# Side-chain swaps in an antibody against a ricin B lectin domain protein

The starting design is an antibody Fv modelled against a ricin B lectin domain-containing protein from Cyanophyceae, with both VH and VL touching the target.

Target: MPTLNGSYILKAEGAPTGVIDGKVYALLFEEQQSPEKWAITPVPASNEGVVTIQTSDRSKAWTVSSDQEQEQITVEGLNSNSPAPNQVFRIVWPEPDENRLIQLLTNSSSYGIGRNRIEDRSLLPKRIVSRPDGTEIPVWVCEALR

Starting design: VH: QVQLQESGPGLVKPSETLSLTCTVSGFSVSDFIWHWVRQAPGKGLEWLGVIDNDGRTIYNTPFTSRLTISVDTSKNQFSLKLSSVTAADTAVYYCARKSSPYFEHWGQGTLVTVSS VL: EIVLTQSPDFQSVTPKEKVTITCRASQSVRYDLHWYQQKPDQSPKLLIKHVSILQSGIPSRFSGSGSGTDFTLTINSLEAEDAATYYCQQGSVVTTTFGQGTKLEIK

Modelled complex:
């Protein structure tokens, strides 16, 4: 199956994602803030679906600061020669024949990544976090950009 | 177990205000965003609007001048008021919870008839 | 505003037949298209999310396909309990629209 490699809009359960103050958020309205065009790159010599996810200018990468649940994903500087273990993520395809519907996991502990459900009470942007173990792993839509 | 229950008058006169309440059980009304959806007899589903825990609302465009959604945390309820109703507003009204792009929980629905 | 148009509006069907229902969006919704089943006097029930992913507990005879503007719900080998009205739905986390519905009745 083709892994992701290129430029993408990532939608967390219908909401495109972007960066607010160095942190990854689900954005409710595109008019209020433009979504990030994430650069997704396979990690060389790794299992299929193991990737880095960077800002469009490739200056910063998705980072989970500790290997725990309920950690917000941030964007931090990247060593392009050797991504840190907490800057590497796994893609899972819930539908094997449909490569645009994905699940995202932290690489080490396999926490699902998605919206912080506590914030489901608000129409404001939602933090993207490592989800609690045992909760449903959310489905993301990835929209390839040329 | 989450349960949503609509209540209110089943009959409303034209030009008056339709008023409904959704009572939330199993969760605090302050923990989620809440939607109203309606369905005219023999017709499809129509989304009306949404409210969050701070009282922010978004209404479907045709209803922006007539619709008010509000929350009452002390009673664990949220409410709908639709002003200046006509026969076209006759429908089953559902309260619902949606925190994904699809609806997870629906109330049982309540029929409101607009008639003289 | 995105308009979803379903076809057909109504269909009489025989048990064990394959049934297809279509939903067309006035502009691309990509993969943000979901399907509901509604039986008389009941609230809608989610069947399929994100075009093709079956909701937990939904029989495998239901399937979905499509992308962009054109989507299909398929029932392989219809059962009598599948007589219902079916709706497609699109939307963000906040706003949403529904198709007008397709009613299936048993012959």
């Amino acid at each position: 199956m083709p892994t992701l490699n290129g430029s993408y809009i990532l939608k967390a359960e219908g909401a495109p994602t972007g960066v607010i103050d160095g942190k990854v958020y689900a954005l409710l309205f595109e008019e209020q803030q433009s979504p990030e065009k994430w650069a997704i790159t396979p990690v060389p010599a790794s299992n299929e679906g193991v990737v880095t996810i960077q800002t469009s200018d490739r200056s910063k990468a998705w980072t989970v600061s500790s290997d725990q649940e309920q950690e917000q994903i941030t964007v931090e500087g990247l060593n392009s020669n050797s991504p840190a273990p907490n800057q590497v993520f796994r893609i899972v395809w819930p539908e094997p024949d449909e490569n645009r519907l994905i699940q995202l996991l932290t690489n080490s502990s396999s926490y699902g990544i998605g919206r912080n459900r506590i914030e489901d009470r608000s129409l404001l942007p939602k933090r993207i976090v490592s989800r609690p173990d045992g909760t449903e792993i959310p489905v993301w839509v990835c929209e390839a950009l040329r | 177990q989450v349960q949503l229950q609509e209540s209110g008058p089943g009959l409303v006169k034209p030009s008056e205000t339709l008023s409904l309440t959704c009572t939330v059980s199993g969760f605090s009304v302050s923990d989620f965003i809440w939607h109203w959806v309606r369905q005219a007899p023999g017709k499809g589903l129509e989304w009306l609007g949404v409210i969050d825990n701070d009282g922010r609302t978004i209404y479907n465009t045709p209803f922006t001048s007539r619709l008010t959604i509000s929350v009452d945390t002390s009673k664990n309820q949220f409410s709908l008021k639709l002003s200046s109703v006509t026969a076209a507003d006759t429908a089953v009204y559902y309260c619902a919870r949606k925190s994904s792009p699809y609806f997870e929980h629906w109330g049982q629905g309540t029929l409101v008839t607009v008639s003289s | 505003e995105i308009v979803l148009t379903q076809s057909p509006d109504f269909q009489s069907v025989t048990p064990k037949e394959k049934v297809t229902i279509t939903c067309r969006a006035s502009q691309s919704v990509r993969y943000d298209l979901h399907w509901y089943q509604q039986k008389p006097d009941q609230s809608p029930k989610l069947l399929i999310k994100h075009v093709s992913i079956l909701q937990s507990g939904i029989p495998s005879r239901f399937s979905g396909s499509g992308s962009g503007t054109d989507f299909t719900l398929t029932i392989n080998s219809l059962e009598a309990e599948d007589a219902a009205t079916y709706y497609c739905q699109q939307g963000s986390v906040v706003t949403t629209t529904f198709g007008q519905g397709t009613k299936l009745e048993i012959k």

VH gathers around the target's stretch from Asp120 to Leu124, while its third CDR loop reaches Glu13, Gly14 and Arg115. VL covers hydrophobic Leu28, Phe29 and Leu101, along with a charged surface that includes Lys11, Glu98, Arg100 and Glu143. Numbering is sequential along each chain; binder residues are marked VH or VL, and unmarked residues belong to the target. All structures and effects on binding here are computed predictions, not measurements.

1. VL Tyr31 rests against Glu98, Arg100 and Leu101, so what happens when VL Y31D puts a small acid there? The variant ranks lower than the starting design, which remains the baseline. No reliable pose emerges, but one plausible reading is that a negative charge sits badly beside Glu98.

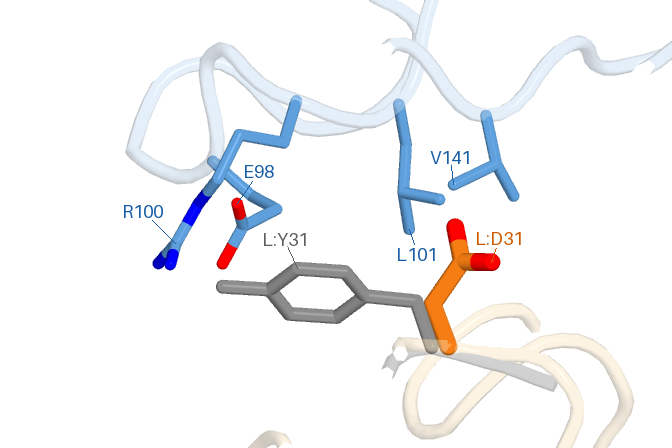
VL Y31D is laid onto the earlier design's pose, with the old side chain gray, the new one orange, and target Glu98, Arg100, Leu101 and Val141 blue. Each close-up shows one of several predicted models, with close polar atoms joined by dashes; a bond that most other predictions lack is treated as absent in the text.

2. VL Arg30 forms a salt bridge with Glu143, so what does an aromatic ring do in its place, in VL R30Y? The modelled interface improves, and this becomes the baseline. The tyrosine lies along Val141, Cys142 and Glu143 and hydrogen-bonds to the Cys142 backbone. VL Val93 loses Ala15, but VL Asp32 no longer sits close to the like-charged Glu143. Broader packing and less repulsion may outweigh the lost salt bridge.

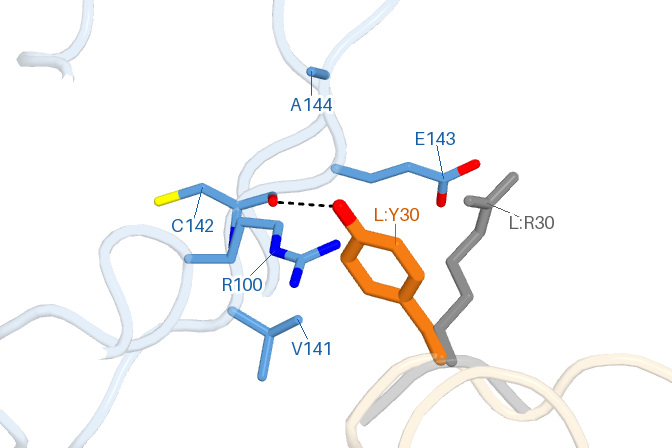
VL R30Y is shown with target Arg100, Val141, Cys142 and Glu143.

3. What follows from VH D31A/VL Y30S, which shrinks both an aspartate paired with Arg121 and the tyrosine lying along Val141 to Glu143? The design is expected to be a weaker binder and is set aside. The alanine only grazes Asp120 and Arg121, the serine touches and hydrogen-bonds to Glu143 alone, and VL Val94 loses Phe29 and Leu123. Either swap could be responsible.

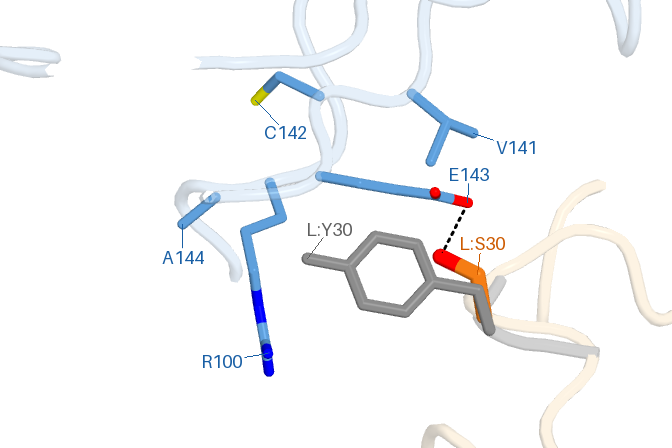
VL Y30S is shown with target Arg100, Val141, Cys142 and Glu143.

4. VH Phe32 only brushes Asp120 and Arg121, so how does a charge fare there, in VH F32E? The swap is predicted to be severely damaging, and the baseline stands. The variant cannot be placed with confidence. Repulsion from Asp120 is one possibility, and another is that the ring supports the shape of its own loop.

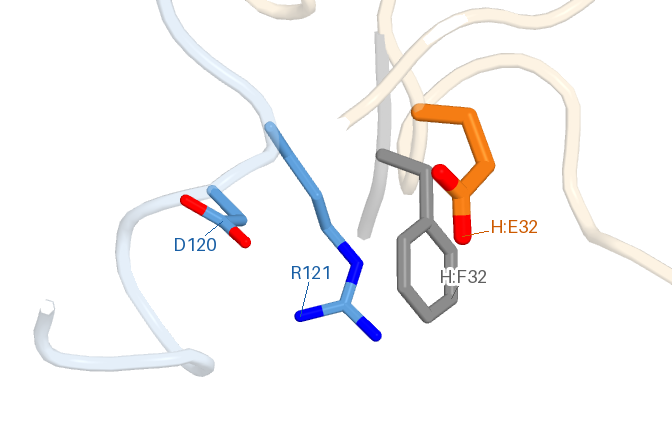
VH F32E appears beside target Asp120 and Arg121.

5. With VL Tyr30 as its neighbour, VL Tyr31 hydrogen-bonds to Glu98 and also touches Arg100, Leu101 and Val141, so what does VL Y31D do in this setting? It ranks far lower and is dropped. Again there is no dependable pose, and again an acid near Glu98 is a likely cause.

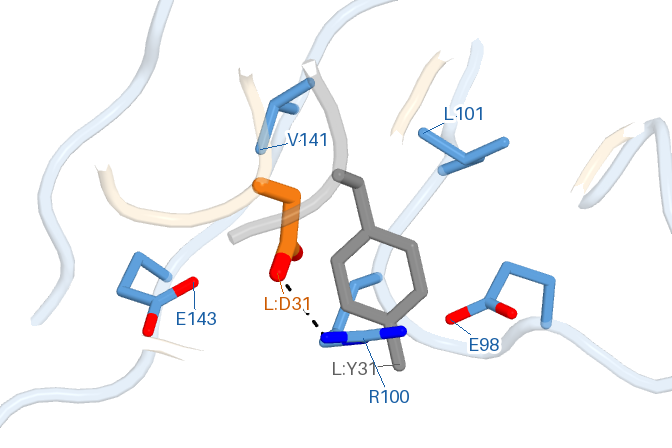
VL Y31D is shown among target Glu98, Arg100, Leu101, Val141 and Glu143.

6. VH Asp52 meets Ser122 and Leu123, hydrogen-bonding to the latter's backbone, while VH Ser100 skims Glu13, Arg115 and Arg117. What comes of tryptophan at both, in VH D52W/S100W? The modelled interface deteriorates sharply, and neither swap is kept. With no trustworthy pose, crowding and loss of the hydrogen bond are only guesses, and the two effects cannot be separated.

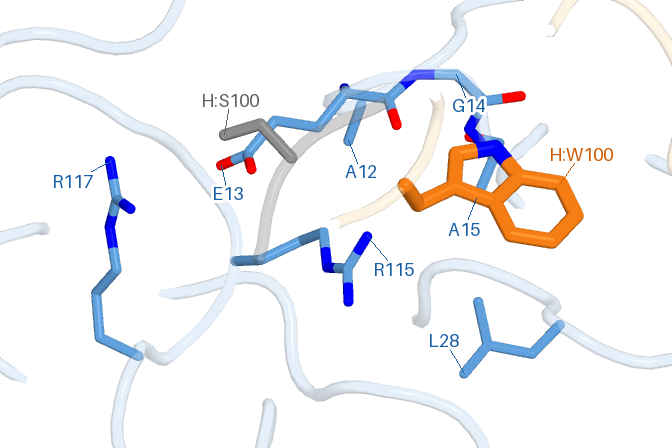
VH S100W is shown with target Glu13, Gly14, Leu28, Arg115 and Arg117.

7. VH Ser99 touches Asp120 and bonds through its backbone to Arg115, so what does VH S99R change? The swap is predicted to be tolerated, with no clear gain, and the baseline keeps serine. Arginine preserves the backbone bond and forms a salt bridge with Asp120, but also lies against the positive Arg117, while VL Val94 loses Phe29. The gains and costs probably cancel.

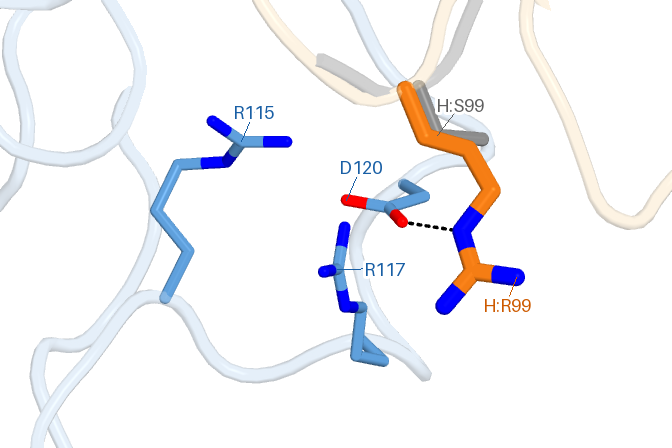
VH S99R appears with target Arg115, Arg117 and Asp120.

8. VH Asn53 lies against Arg121, their backbones hydrogen-bonded, and VL Asp32 forms a salt bridge with Lys11. How does VH N53L/VL D32R fare? It is expected to be a much weaker binder and is not carried forward. No convincing pose results. A positive charge facing Lys11 is a natural suspect, though the leucine may contribute too.

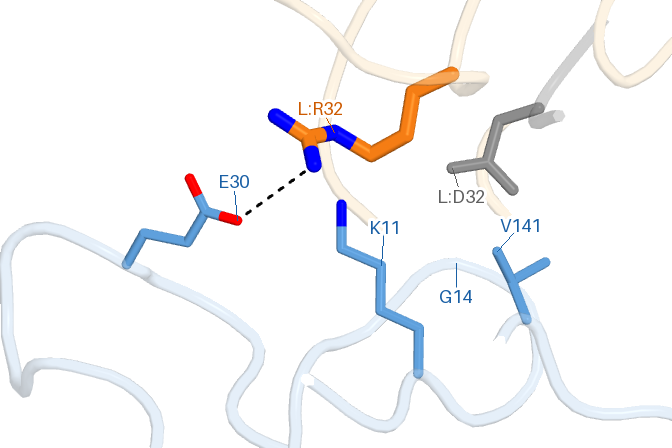
VL D32R is shown with target Lys11, Gly14, Glu30 and Val141.

9. VH Ile58 sits against Phe29 and Leu123, so what happens with the more polar ring of VH I58H? The swap is predicted to be advantageous and joins the baseline. Histidine keeps only Phe29, while VH Val50 takes up contact with Leu123. Farther off, VL Tyr30 gains Arg100 and VL His50 loses Val139. A flat ring may suit the aromatic Phe29 better than a branched chain does.

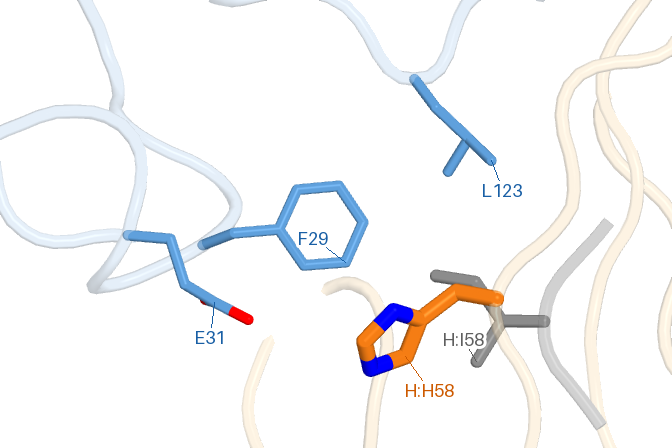
VH I58H appears beside target Phe29, Glu31 and Leu123.

10. VH Arg56 leans on Leu124, so what is the effect of a short hydrophobic side chain, in VH R56V? The design ranks about level with the baseline, which keeps arginine. Valine touches Leu123 instead, while VL Tyr30 loses Arg100 and VL Val93 loses Gly14. One leucine contact seems to replace another, suggesting that the charge matters little here.

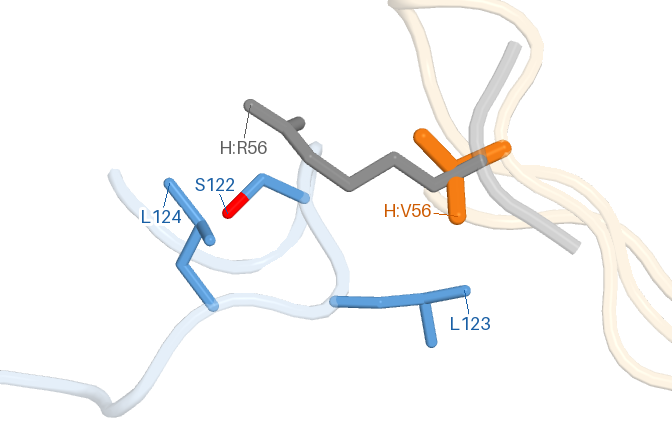
VH R56V is shown with target Ser122, Leu123 and Leu124.

11. VH Phe32 lightly touches Asp120 and Arg121, and VH Pro101 rests on Glu13 and Gly14. What does VH F32Y/P101S, with a hydroxyl at each site, bring? The design ranks higher, and both swaps enter the baseline. Each new residue only grazes those same neighbours. VH Ser100 gains contact with Glu13, while VL Tyr30 lets go of Val141 and Cys142, hydrogen bond included. These contacts do not explain the gain, and neither swap can take sole credit.

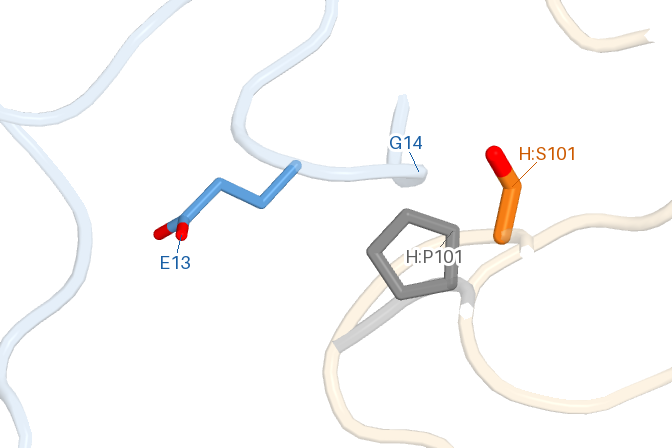
VH P101S appears with target Glu13 and Gly14.

12. VH Asn53 contacts Arg121 and shares a backbone hydrogen bond with it, so what does the branched side chain of VH N53T do? The modelled interface is essentially unchanged, and asparagine stays. Threonine makes the same contacts, probably because a bond between backbones does not call for one particular side chain.

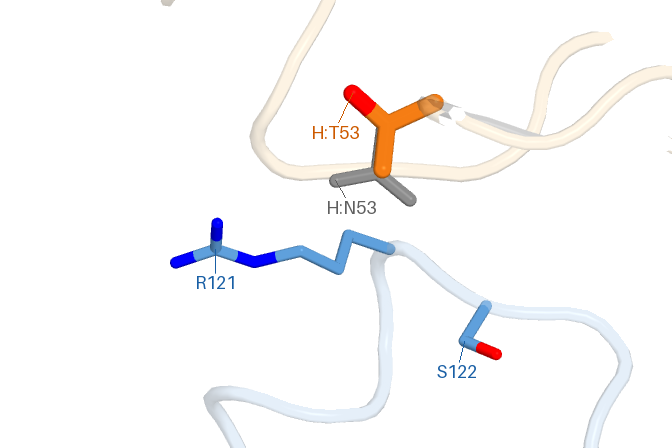
VH N53T is shown beside target Arg121 and Ser122.

13. VH Ser101 has only slight contact with Glu13 and Gly14, so what happens when VH S101A removes its hydroxyl? The swap is predicted to be highly damaging, and serine is retained. Alanine gains a backbone hydrogen bond with Glu13, while the one between VL Val93 and Gly14 disappears. The loop may settle differently at the expense of VL, though the contacts hardly account for so large a drop.

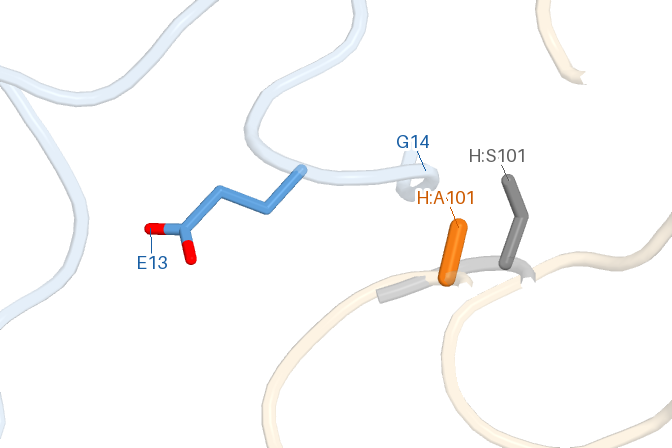
VH S101A is shown with target Glu13 and Gly14.

14. VH Ser100 now rests against Glu13, so how does a larger polar group fare, in VH S100N? The variant is expected to be a weaker binder, leaving the baseline as it is. Asparagine still touches Glu13, but the backbone bond from VL Val93 to Gly14 is lost again. Extra bulk may disturb the fit around this target loop, a reading compatible with the earlier tryptophan pair.

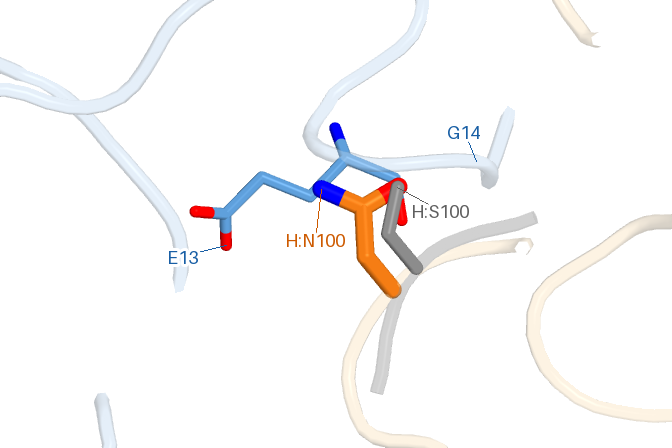
VH S100N appears beside target Glu13 and Gly14.

15. VL Tyr31 hydrogen-bonds to Glu98 and lies against Arg100, Leu101 and Val141, so what follows when VL Y31G removes the side chain altogether? The modelled interface improves, giving a new baseline. Glycine scarcely reaches Arg100, Val141 and Glu143, but other residues step in: VL Val51 meets Arg100, VL Ser52 hydrogen-bonds to Glu98, and the backbone of framework VL Gly66 bonds to Arg100. Removing the ring apparently lets them approach. This also suggests that aspartate's trouble here comes from what it adds, rather than from the missing ring.

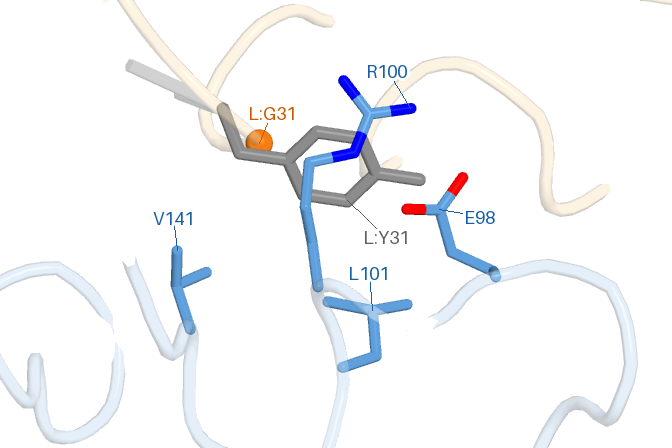
VL Y31G is shown among target Glu98, Arg100, Leu101 and Val141.

16. VL Asp32 pairs with Lys11, so what does a neutral polar residue do there, in VL D32S? The design ranks far lower, and aspartate stays. Serine offers Lys11 a hydrogen bond in place of the salt bridge, and the backbone bonds from VH Ser99 to Arg115 and from VL Val93 to Gly14 vanish. New contacts, including a salt bridge between VH Asp31 and Arg121, do not compensate. The charge pair with Lys11 probably helps position the whole Fv.

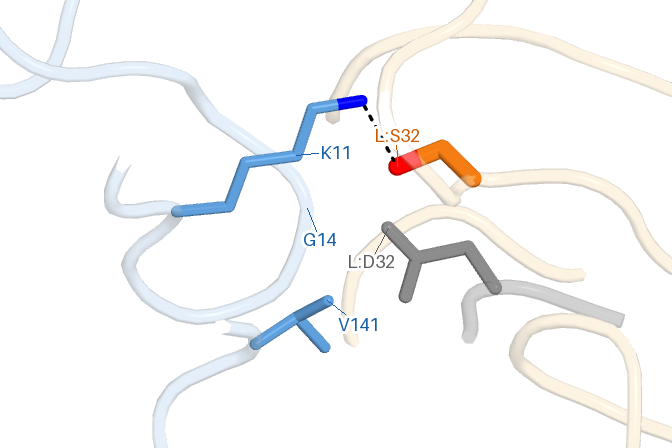
VL D32S appears with target Lys11, Gly14 and Val141.

17. VH Asp52 sits against Ser122 and Leu123 and hydrogen-bonds to the Leu123 backbone, so how does the similarly sized threonine of VH D52T fare? It is expected to give a much weaker binder, and the baseline holds. No reliable pose is available to inspect. The carboxylate may accept that backbone hydrogen bond in a geometry that neither threonine nor tryptophan reproduces.

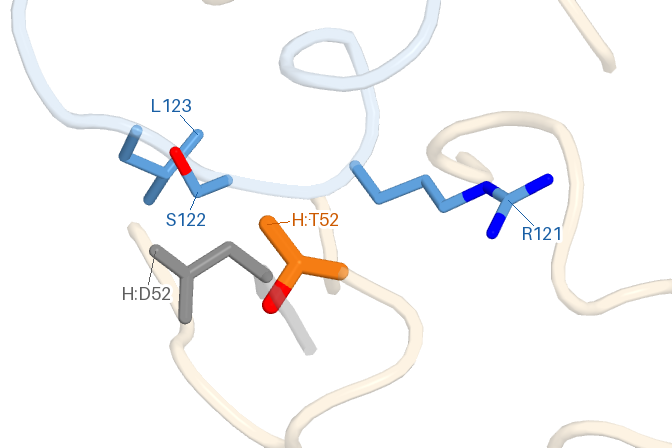
VH D52T is shown with target Arg121, Ser122 and Leu123.

The best design overall is the one from trial 15, carrying VH F32Y/I58H/P101S and VL R30Y/Y31G. It ranks far higher than the start, and its interface is predicted with confidence.

Final design: VH: QVQLQESGPGLVKPSETLSLTCTVSGFSVSDYIWHWVRQAPGKGLEWLGVIDNDGRTHYNTPFTSRLTISVDTSKNQFSLKLSSVTAADTAVYYCARKSSSYFEHWGQGTLVTVSS VL: EIVLTQSPDFQSVTPKEKVTITCRASQSVYGDLHWYQQKPDQSPKLLIKHVSILQSGIPSRFSGSGSGTDFTLTINSLEAEDAATYYCQQGSVVTTTFGQGTKLEIK

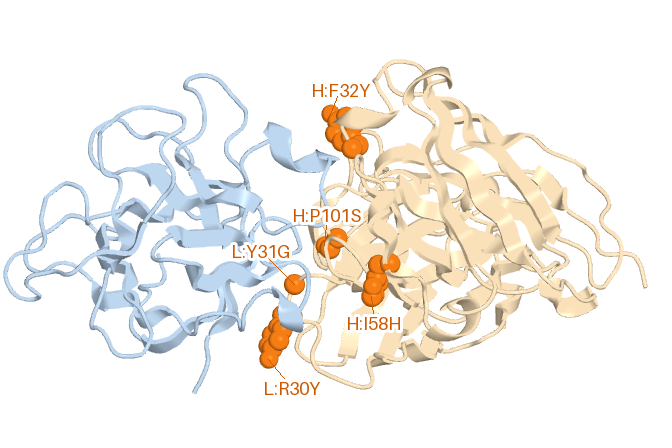
The whole final complex is shown with the target pale blue, the binder pale orange, and side chains that differ from the start as orange spheres.

What, then, does this target want from a binder? The predictions favor two aspartates as anchors: VL Asp32 opposite Lys11, and VH Asp52 at the Leu123 backbone. Around them they favor hydrophobic and ring contacts, with VH Ile33 and VH Val50 on Leu123, VH His58 and VL Val94 on Phe29, VL His50 and VL Ile53 on Leu101, and VL Tyr30 against Glu143.

Elsewhere they favor small residues. VL Gly31 appears to let nearby residues reach Glu98 and Arg100, while VH Ser100 and VH Ser101 suit the loop at Glu13 and Gly14, where VL Val93 makes its backbone bond. There is some latitude at VH positions 53, 56 and 99, which accept threonine, valine and arginine respectively, and VH position 32 fares best with an aromatic ring among the residues tried. The predictions argue against an acid at VL position 31 or VH position 32, added bulk at VH position 100, alanine at VH position 101, and replacing either anchoring aspartate.